# Reading a minibinder's interface with a bacterial thioesterase domain

The target is a bacterial thioesterase domain-containing protein. Its binding site combines an exposed β-strand, a neighbouring helix and several loops. The 64-residue binder pairs its third strand with the target's strand, while its first helix and a loop cover the surface alongside.

Target sequence: MIIGEYKIRPRYNEVDQMGYVYHANYVNYCHQARTELLRQFGINDKVLEDNNIMLPVIEMNLRYLKPTGYDEELTVRTKIKELPKVRFKFEFEFENGRGEKTCTATSTVVFVDSKTRKPHQVPDMIVSALQNEFQLVV

Starting binder: GEEDARIFAALYKRFARDSGGELPEDGKAVIKKPSFSPPVFEFIKEVVMDLRNRTVTIKSAFNN

Folding the sequences together gives this model.
């Protein structure tokens, strides 16, 4: 299982007049956390672009537990529980500075060829980048 | 608590209004043409915001 951590501090333009983070901004926070986790495995935007790979989101489910103010640091824990095949699934847990869970989310992405715009299964390069985290150690 | 619920309700109404939706009586807002900045969201067809359950569900054309 892969687990990553990413810290986010919401900005002024990400909160409402009361100073609380808009629901939609958690969608972007999940994207930032996923992007950072994949980057740590060498799967960055440049690599994806060079290989004509898009990772479009096809589904997300978010549940909001506690509001978050601007400049309040969030820790996002991103989990990949299985090697991708056709779908690439992520889980997210948001925690504030008081150790309280503020949001939970799931995200499902697919692999799309950027030239043909057609879906395909996981490219071998992505499996190769991630597979050691799912192998049993003898 | 009750203050958290009131805050979420206010945020929910603001997001629905700013996204061109209206708050229906059942507390669910459906946004048919959502706009998200990152290209990874380009296939999204709708966003369902559910005030009662404090959830957001995002769906695409690939989701069959």

All structures and outcomes here are computed predictions, with no experiment behind them. Each variant is made from and compared with the baseline, meaning the best design so far. Mutations always refer to the binder.

## The pairing strand and the nearby loops

Introducing p.Asn53Ala raises predicted affinity greatly, and this variant becomes the baseline. The position sits just before the binder's pairing strand, and either side chain only grazes target Arg63, so local contacts don't explain the gain. Among several shifts elsewhere, binder Tyr12 and Phe15 gain contact with target Tyr64 and His23, respectively, which may mean a better-seated helix.

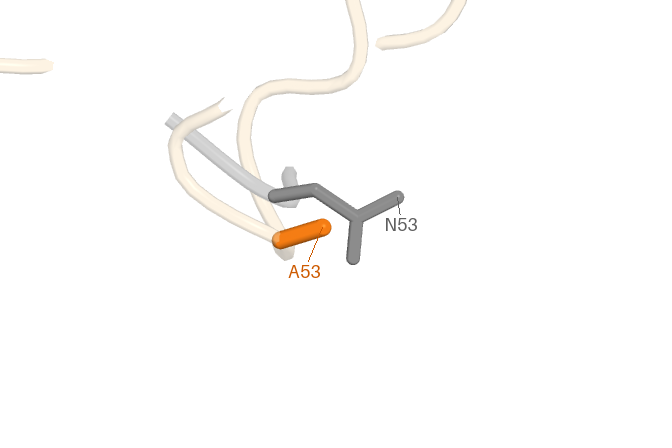
The site of p.Asn53Ala, old side chain gray and new orange, with no target residue (blue in other close-ups) near enough to draw. In every panel, a dashed line is a polar contact in that particular model; a bond that most other predictions lack is treated as absent in the text.

When p.Arg54Tyr and p.Phe62Glu are applied, binding is expected to weaken sharply, and the binder can no longer be placed reliably. In the baseline, Arg54 pairs through its backbone with target Tyr64, and Phe62 rests against target Pro56, Val110, Val112 and Pro119. A carboxylate probably suits that nonpolar patch poorly, though neither mutation is isolated.

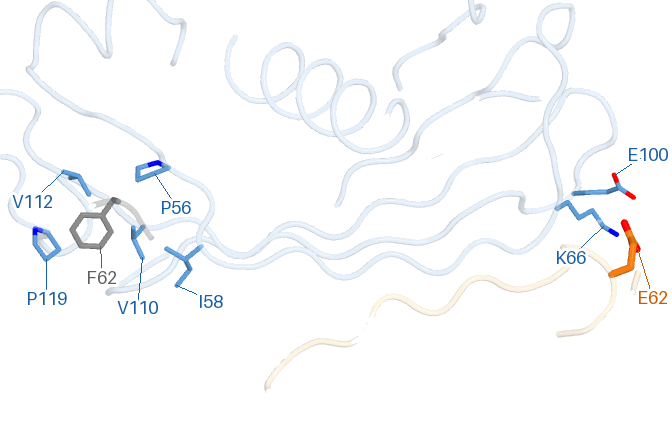
p.Phe62Glu, overlaid on the earlier pose, near target Pro56, Val110, Val112 and Pro119.

For p.Phe36His, p.Arg54Val and p.Thr55Met, the verdict is predicted affinity far below the baseline. Binder Phe36 normally covers target Ala24 and Val27, while Thr55 lies against target Arg63, beside the backbone pairing at binder position 54. With no trustworthy bound arrangement, the loop and strand effects can't be separated.

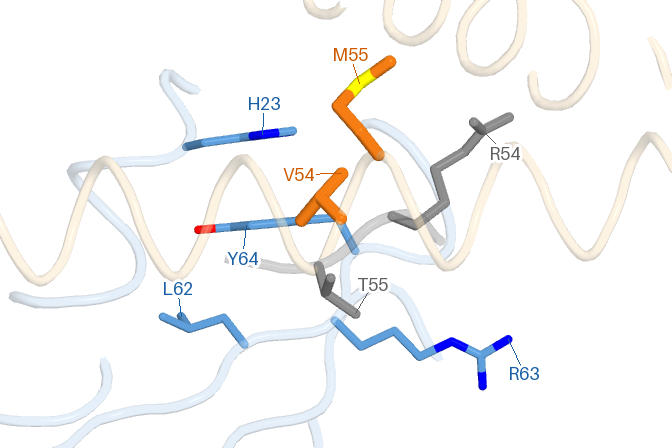
p.Arg54Val and p.Thr55Met, overlaid on the earlier pose, with target Leu62, Arg63 and Tyr64.

Following p.Phe36Met and p.Ile58Val, the binder is predicted to bind far more weakly, and its placement is uncertain. One mutation removes the ring facing the target's helix; the other shortens a residue whose backbone pairs with target Met60. Both remain hydrophobic, suggesting that size or shape matters at one or both sites.

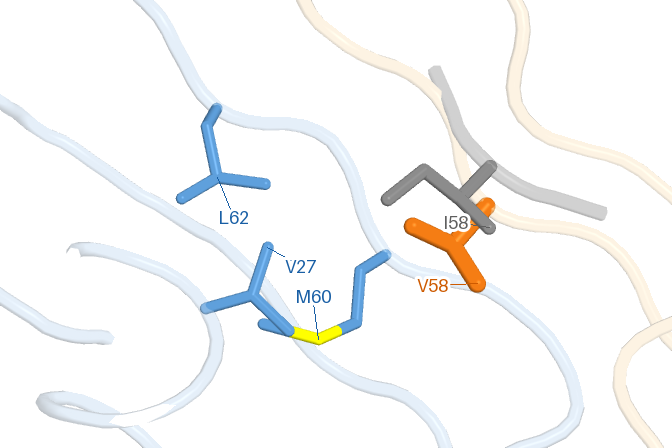
p.Ile58Val beside target Val27, Met60 and Leu62.

Binding-wise, the p.Pro38Asn variant is predicted to be severely impaired. This loop residue trades nonpolar contact with target Val27 for a hydrogen bond to target His31. Binder Tyr12 and Phe15 also lose touch with target His23, so in this background the change may unsettle the helix too.

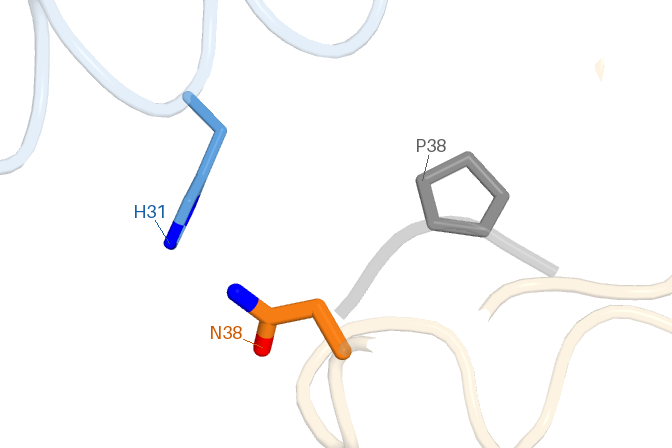
p.Pro38Asn beside target His31, with the old binder overlaid on the new pose.

## The first helix and the aromatic contacts

Introducing p.Phe8Asp, p.Phe36Val and p.Phe62Trp lowers predicted affinity drastically, leaving no dependable model of the complex. In the baseline, helix residue Phe8 nestles among target His23, Tyr64, Leu65, Lys66 and Pro67. Burying aspartate there would plausibly be costly, but the other two aromatic contacts change as well.

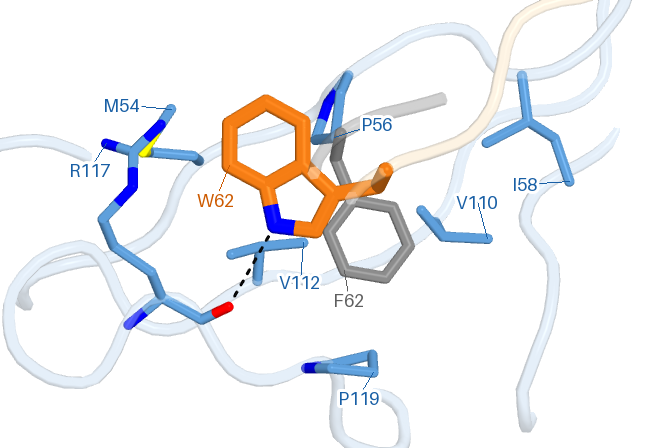
p.Phe62Trp among target Pro56, Val110, Val112 and Pro119.

When p.Ala5Glu, p.Ile7Glu and p.Glu42Asn are applied, modelled binding weakens. Binder position 5 has no steady contact either way. Its helix neighbour Glu7 still touches target Tyr20 but loses target Pro67, and binder Asn42 gives up the loop's salt bridge to target Arg117. Either loss could contribute.

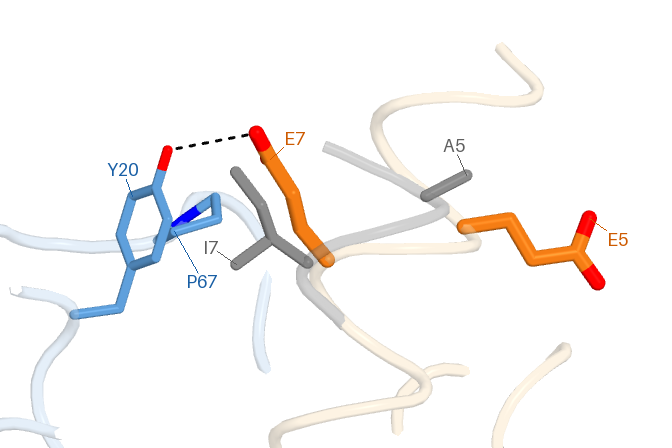
p.Ile7Glu and p.Ala5Glu, with target Tyr20 and Pro67.

For p.Phe36Trp with p.Ser60Gly, predicted affinity is improved over the baseline, and both are carried forward. Tryptophan keeps the contacts with target Ala24 and Val27 while offering a broader ring. Glycine preserves backbone pairing with target Ile58 but drops serine's additional contact with it. Which mutation helps is unresolved.

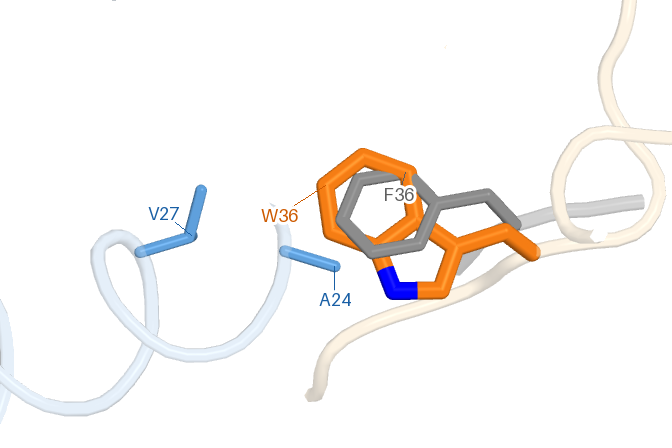
p.Phe36Trp against target Ala24 and Val27.

## The loops and the middle of the strand

Following p.Glu42Met and p.Ile58Gln, predicted binding is much weaker, with no reliable docking arrangement. Binder Glu42 touches target Met54 and forms a salt bridge with target Arg117, which methionine cannot reproduce. Glutamine could keep the backbone bond to target Met60, but its amide may be unwelcome in those largely nonpolar surroundings.

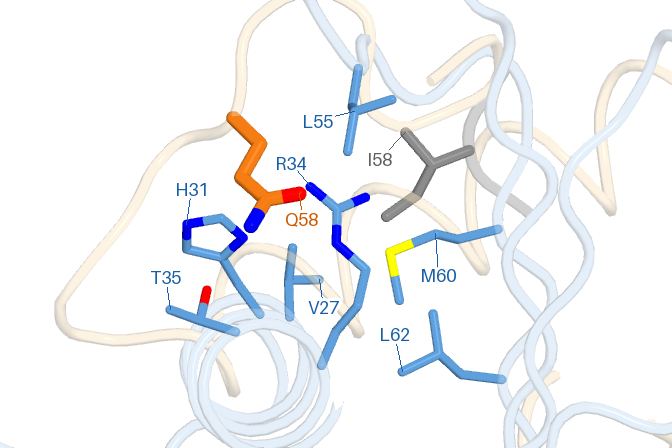
p.Ile58Gln, overlaid on the earlier pose, near target Val27, His31, Met60 and Leu62.

Binding-wise, the p.Pro24Asp variant is predicted to be about unchanged, so the baseline stays. Neither residue makes lasting contact with the target from this loop, which fits the neutral result.

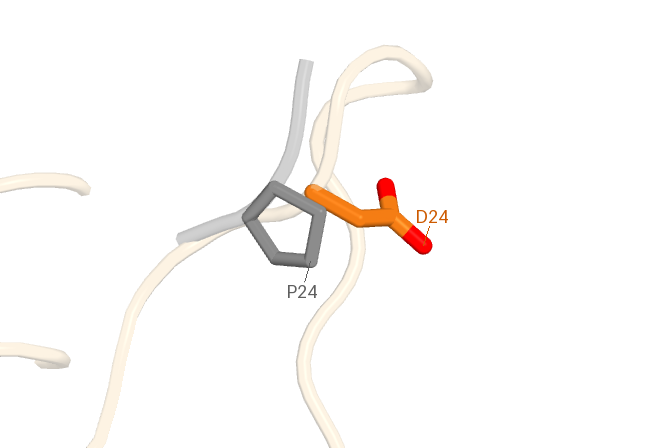
p.Pro24Asp, with no target residue close enough to show.

Introducing p.Pro38Asp lowers predicted affinity. Proline's contact with target Val27 gives way to an aspartate that leans on and hydrogen-bonds to target His31. A new hydrogen bond need not be a net gain, since a charged group must shed water to make it.

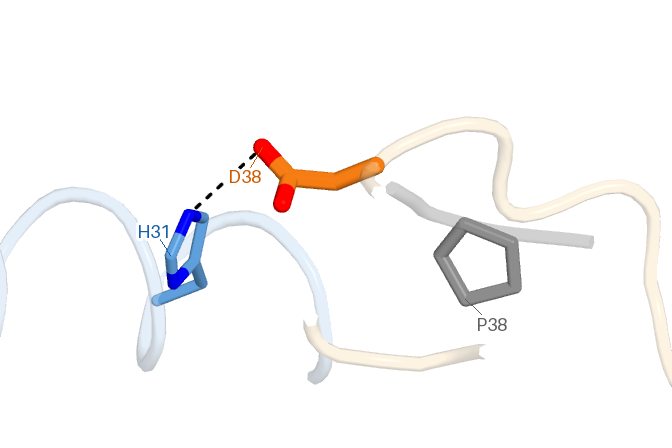
p.Pro38Asp beside target His31, with the old binder overlaid on the new pose.

When p.Trp36Met and p.Ile58Ser are applied, binding is expected to weaken greatly, and the model cannot settle on a placement. The ring over target Ala24 and Val27 disappears, and the residue paired with target Met60 becomes small and polar. Lost hydrophobic bulk at either site is a reasonable guess at the cause.

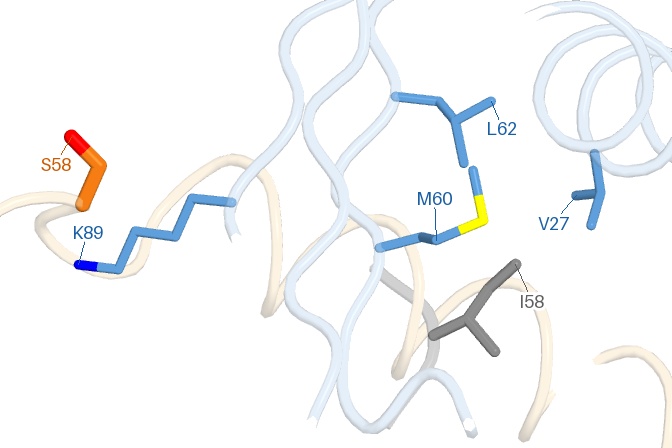
p.Ile58Ser, overlaid on the earlier pose, near target Val27, Met60 and Leu62.

For p.Pro24Asp, p.Pro38Asn and p.Phe43Glu together, predicted affinity is improved, and all three join the baseline. Binder positions 24 and 43 have no steady contact before or after. Binder Asn38 now hydrogen-bonds to target Asn28. Target Val27 loses contact with binder positions 36 and 38 but gains binder Val40, which gives up its backbone bond to target Val57.

Compare this with p.Pro38Asn alone on the earlier baseline, where it reaches target His31 and fares far worse. Its effect apparently depends on the surrounding sequence, and no single mutation can take the credit here.

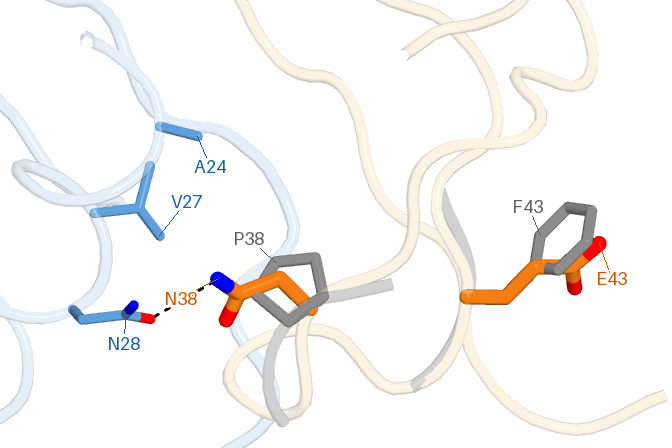
p.Pro38Asn and p.Phe43Glu, with target Ala24, Val27 and Asn28.

## The binding face of the first helix

Following p.Phe8Ala, the binder is predicted to hold the target more weakly. Alanine keeps none of the ring's contacts with target His23 and the stretch from Tyr64 to Pro67. As a lone mutation, this is good evidence that filling that space matters.

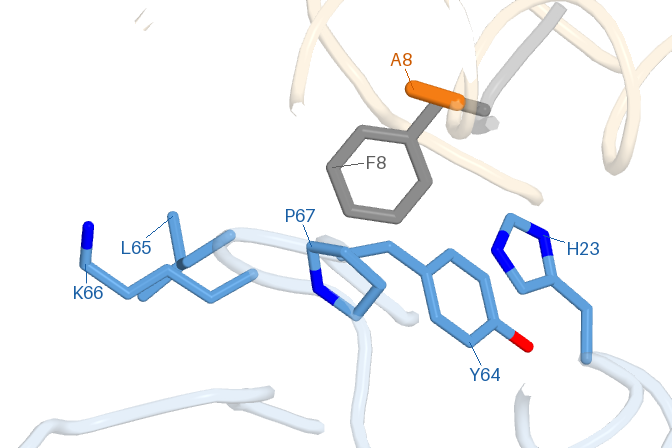
p.Phe8Ala facing target His23, Tyr64, Leu65, Lys66 and Pro67.

Binding-wise, the variant with p.Ile7Leu and p.Arg54Lys is predicted to be impaired. Leucine stays against target Tyr20 but exchanges target Pro67 for Met18, while lysine retains the backbone bond to target Tyr64. Both changes look conservative, yet altered branching or the missing guanidinium group may be enough to matter.

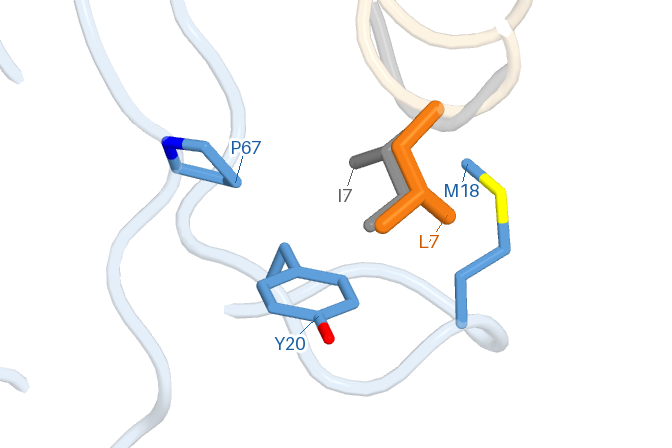
p.Ile7Leu with target Met18, Tyr20 and Pro67.

Introducing p.Leu11Arg with p.Arg54Lys lowers computed affinity. Binder Arg11 keeps contact with target His23 and gains a salt bridge to target Asp16, but both it and binder Ala10 lose target Met18. Binder Lys54 still pairs with target Tyr64 and also rests against it. The new charge pair may not repay the lost nonpolar contact, although the lysine could share the blame.

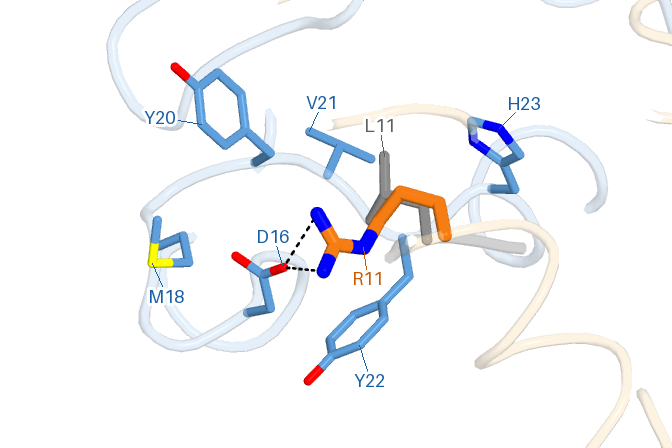
p.Leu11Arg among target Asp16, Met18 and His23.

When p.Asp4Leu and p.Leu11Arg are applied, binding is expected to weaken. Binder Leu4 remains against target Pro67 but cannot keep aspartate's salt bridge to target Lys66. Binder Arg11 again reaches target Asp16 while contact with target Met18 is lost. The repeat suggests leucine suits position 11 better, without isolating it.

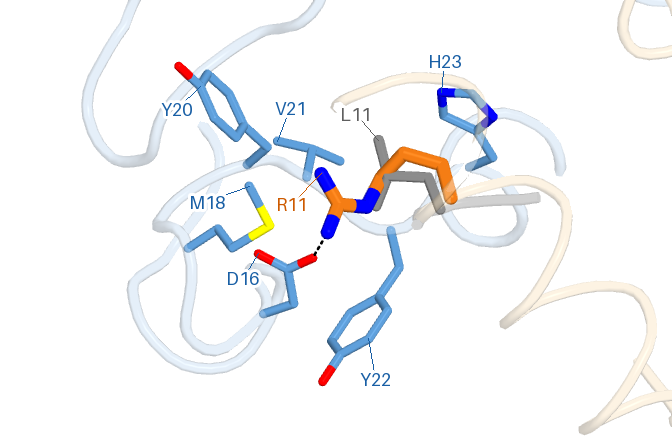
p.Leu11Arg with target Asp16, Met18, Tyr20 and His23.

## Around the strand's C-terminal end

For p.Phe15Ile, p.Phe41Ile and p.Asn63His, predicted affinity is greatly diminished versus the baseline. Binder position 15 shifts from target His23 and Ala24 to Tyr22 and His23, and binder position 41 keeps target Val57 but loses Met60. Binder His63 gains a backbone hydrogen bond to target Arg117, which asparagine only brushes, and target Tyr22 switches its hydrogen bond from binder Arg14 to Asp18. The loss of two rings plausibly outweighs the new contacts.

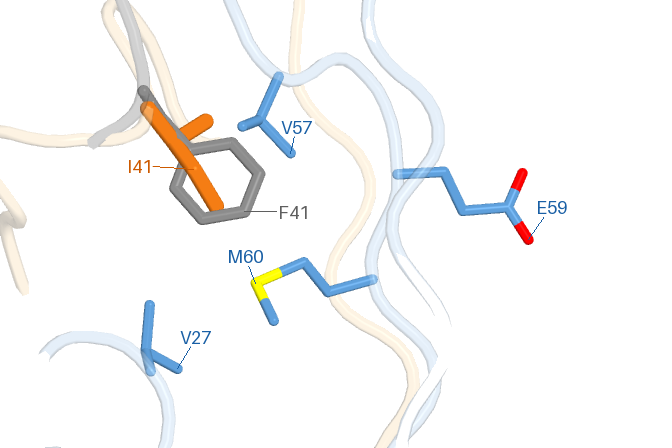
p.Phe41Ile near target Val27, Val57 and Met60.

Following p.Gly60Asp, the binder is predicted to bind more weakly. Backbone pairing with target Ile58 survives, and aspartate even adds contact with that residue, so the contacts alone don't explain the drop. Placing a charge against a hydrophobic side chain is one possible cost.

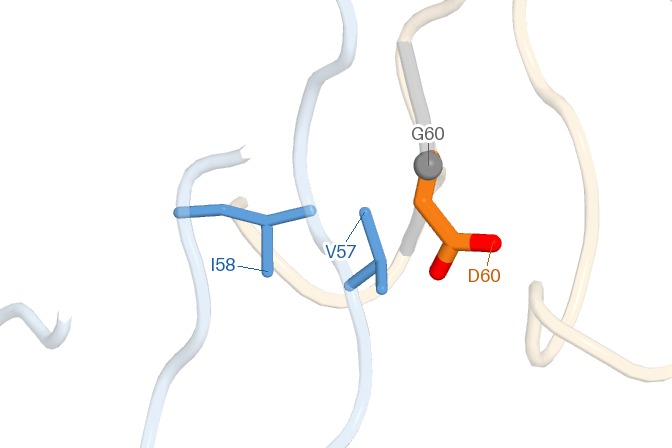
p.Gly60Asp beside target Val57 and Ile58.

## The interface as a whole

The best design in the series carries p.Pro24Asp, p.Phe36Trp, p.Pro38Asn, p.Phe43Glu, p.Asn53Ala and p.Ser60Gly. It ranks far above the starting binder, and its interface is predicted with confidence.

Final sequence: GEEDARIFAALYKRFARDSGGELDEDGKAVIKKPSWSNPVFEEIKEVVMDLRARTVTIKGAFNN

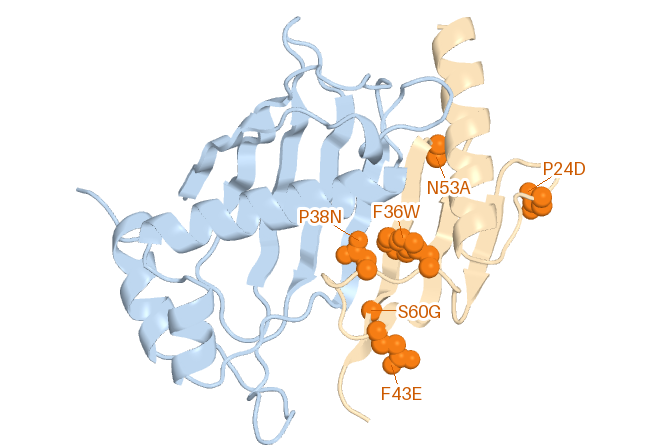
The final complex, target pale blue and binder pale orange, with side chains that differ from the start as orange spheres.

The predictions favor a binder strand whose positions 54, 56, 58 and 60 pair through the backbone with target Tyr64, Leu62, Met60 and Ile58, respectively. Alanine at binder position 53 is the clearest single gain. Glycine is preferred to aspartate at 60, and every variant replacing binder Arg54, Ile58 or Phe62 does worse, though always alongside other mutations.

On the binder's helix, they favor a hydrophobic face of Ile7, Phe8, Leu11, Tyr12 and Phe15, with the firmest evidence for Phe8. In its loop, the best arrangement puts Trp36 against target Ala24 and Phe41 against target Val57 and Met60. Acidic residues at binder positions 4 and 42 complement target Lys66 and Arg117.

The predictions argue against shrinking the aromatic anchors or putting charges on the nonpolar contacts, even where a new salt bridge appears. A polar residue at binder position 38 calls for caution: asparagine is favored only in the combination with Asp24 and Glu43, on a binder already carrying Trp36 and Gly60.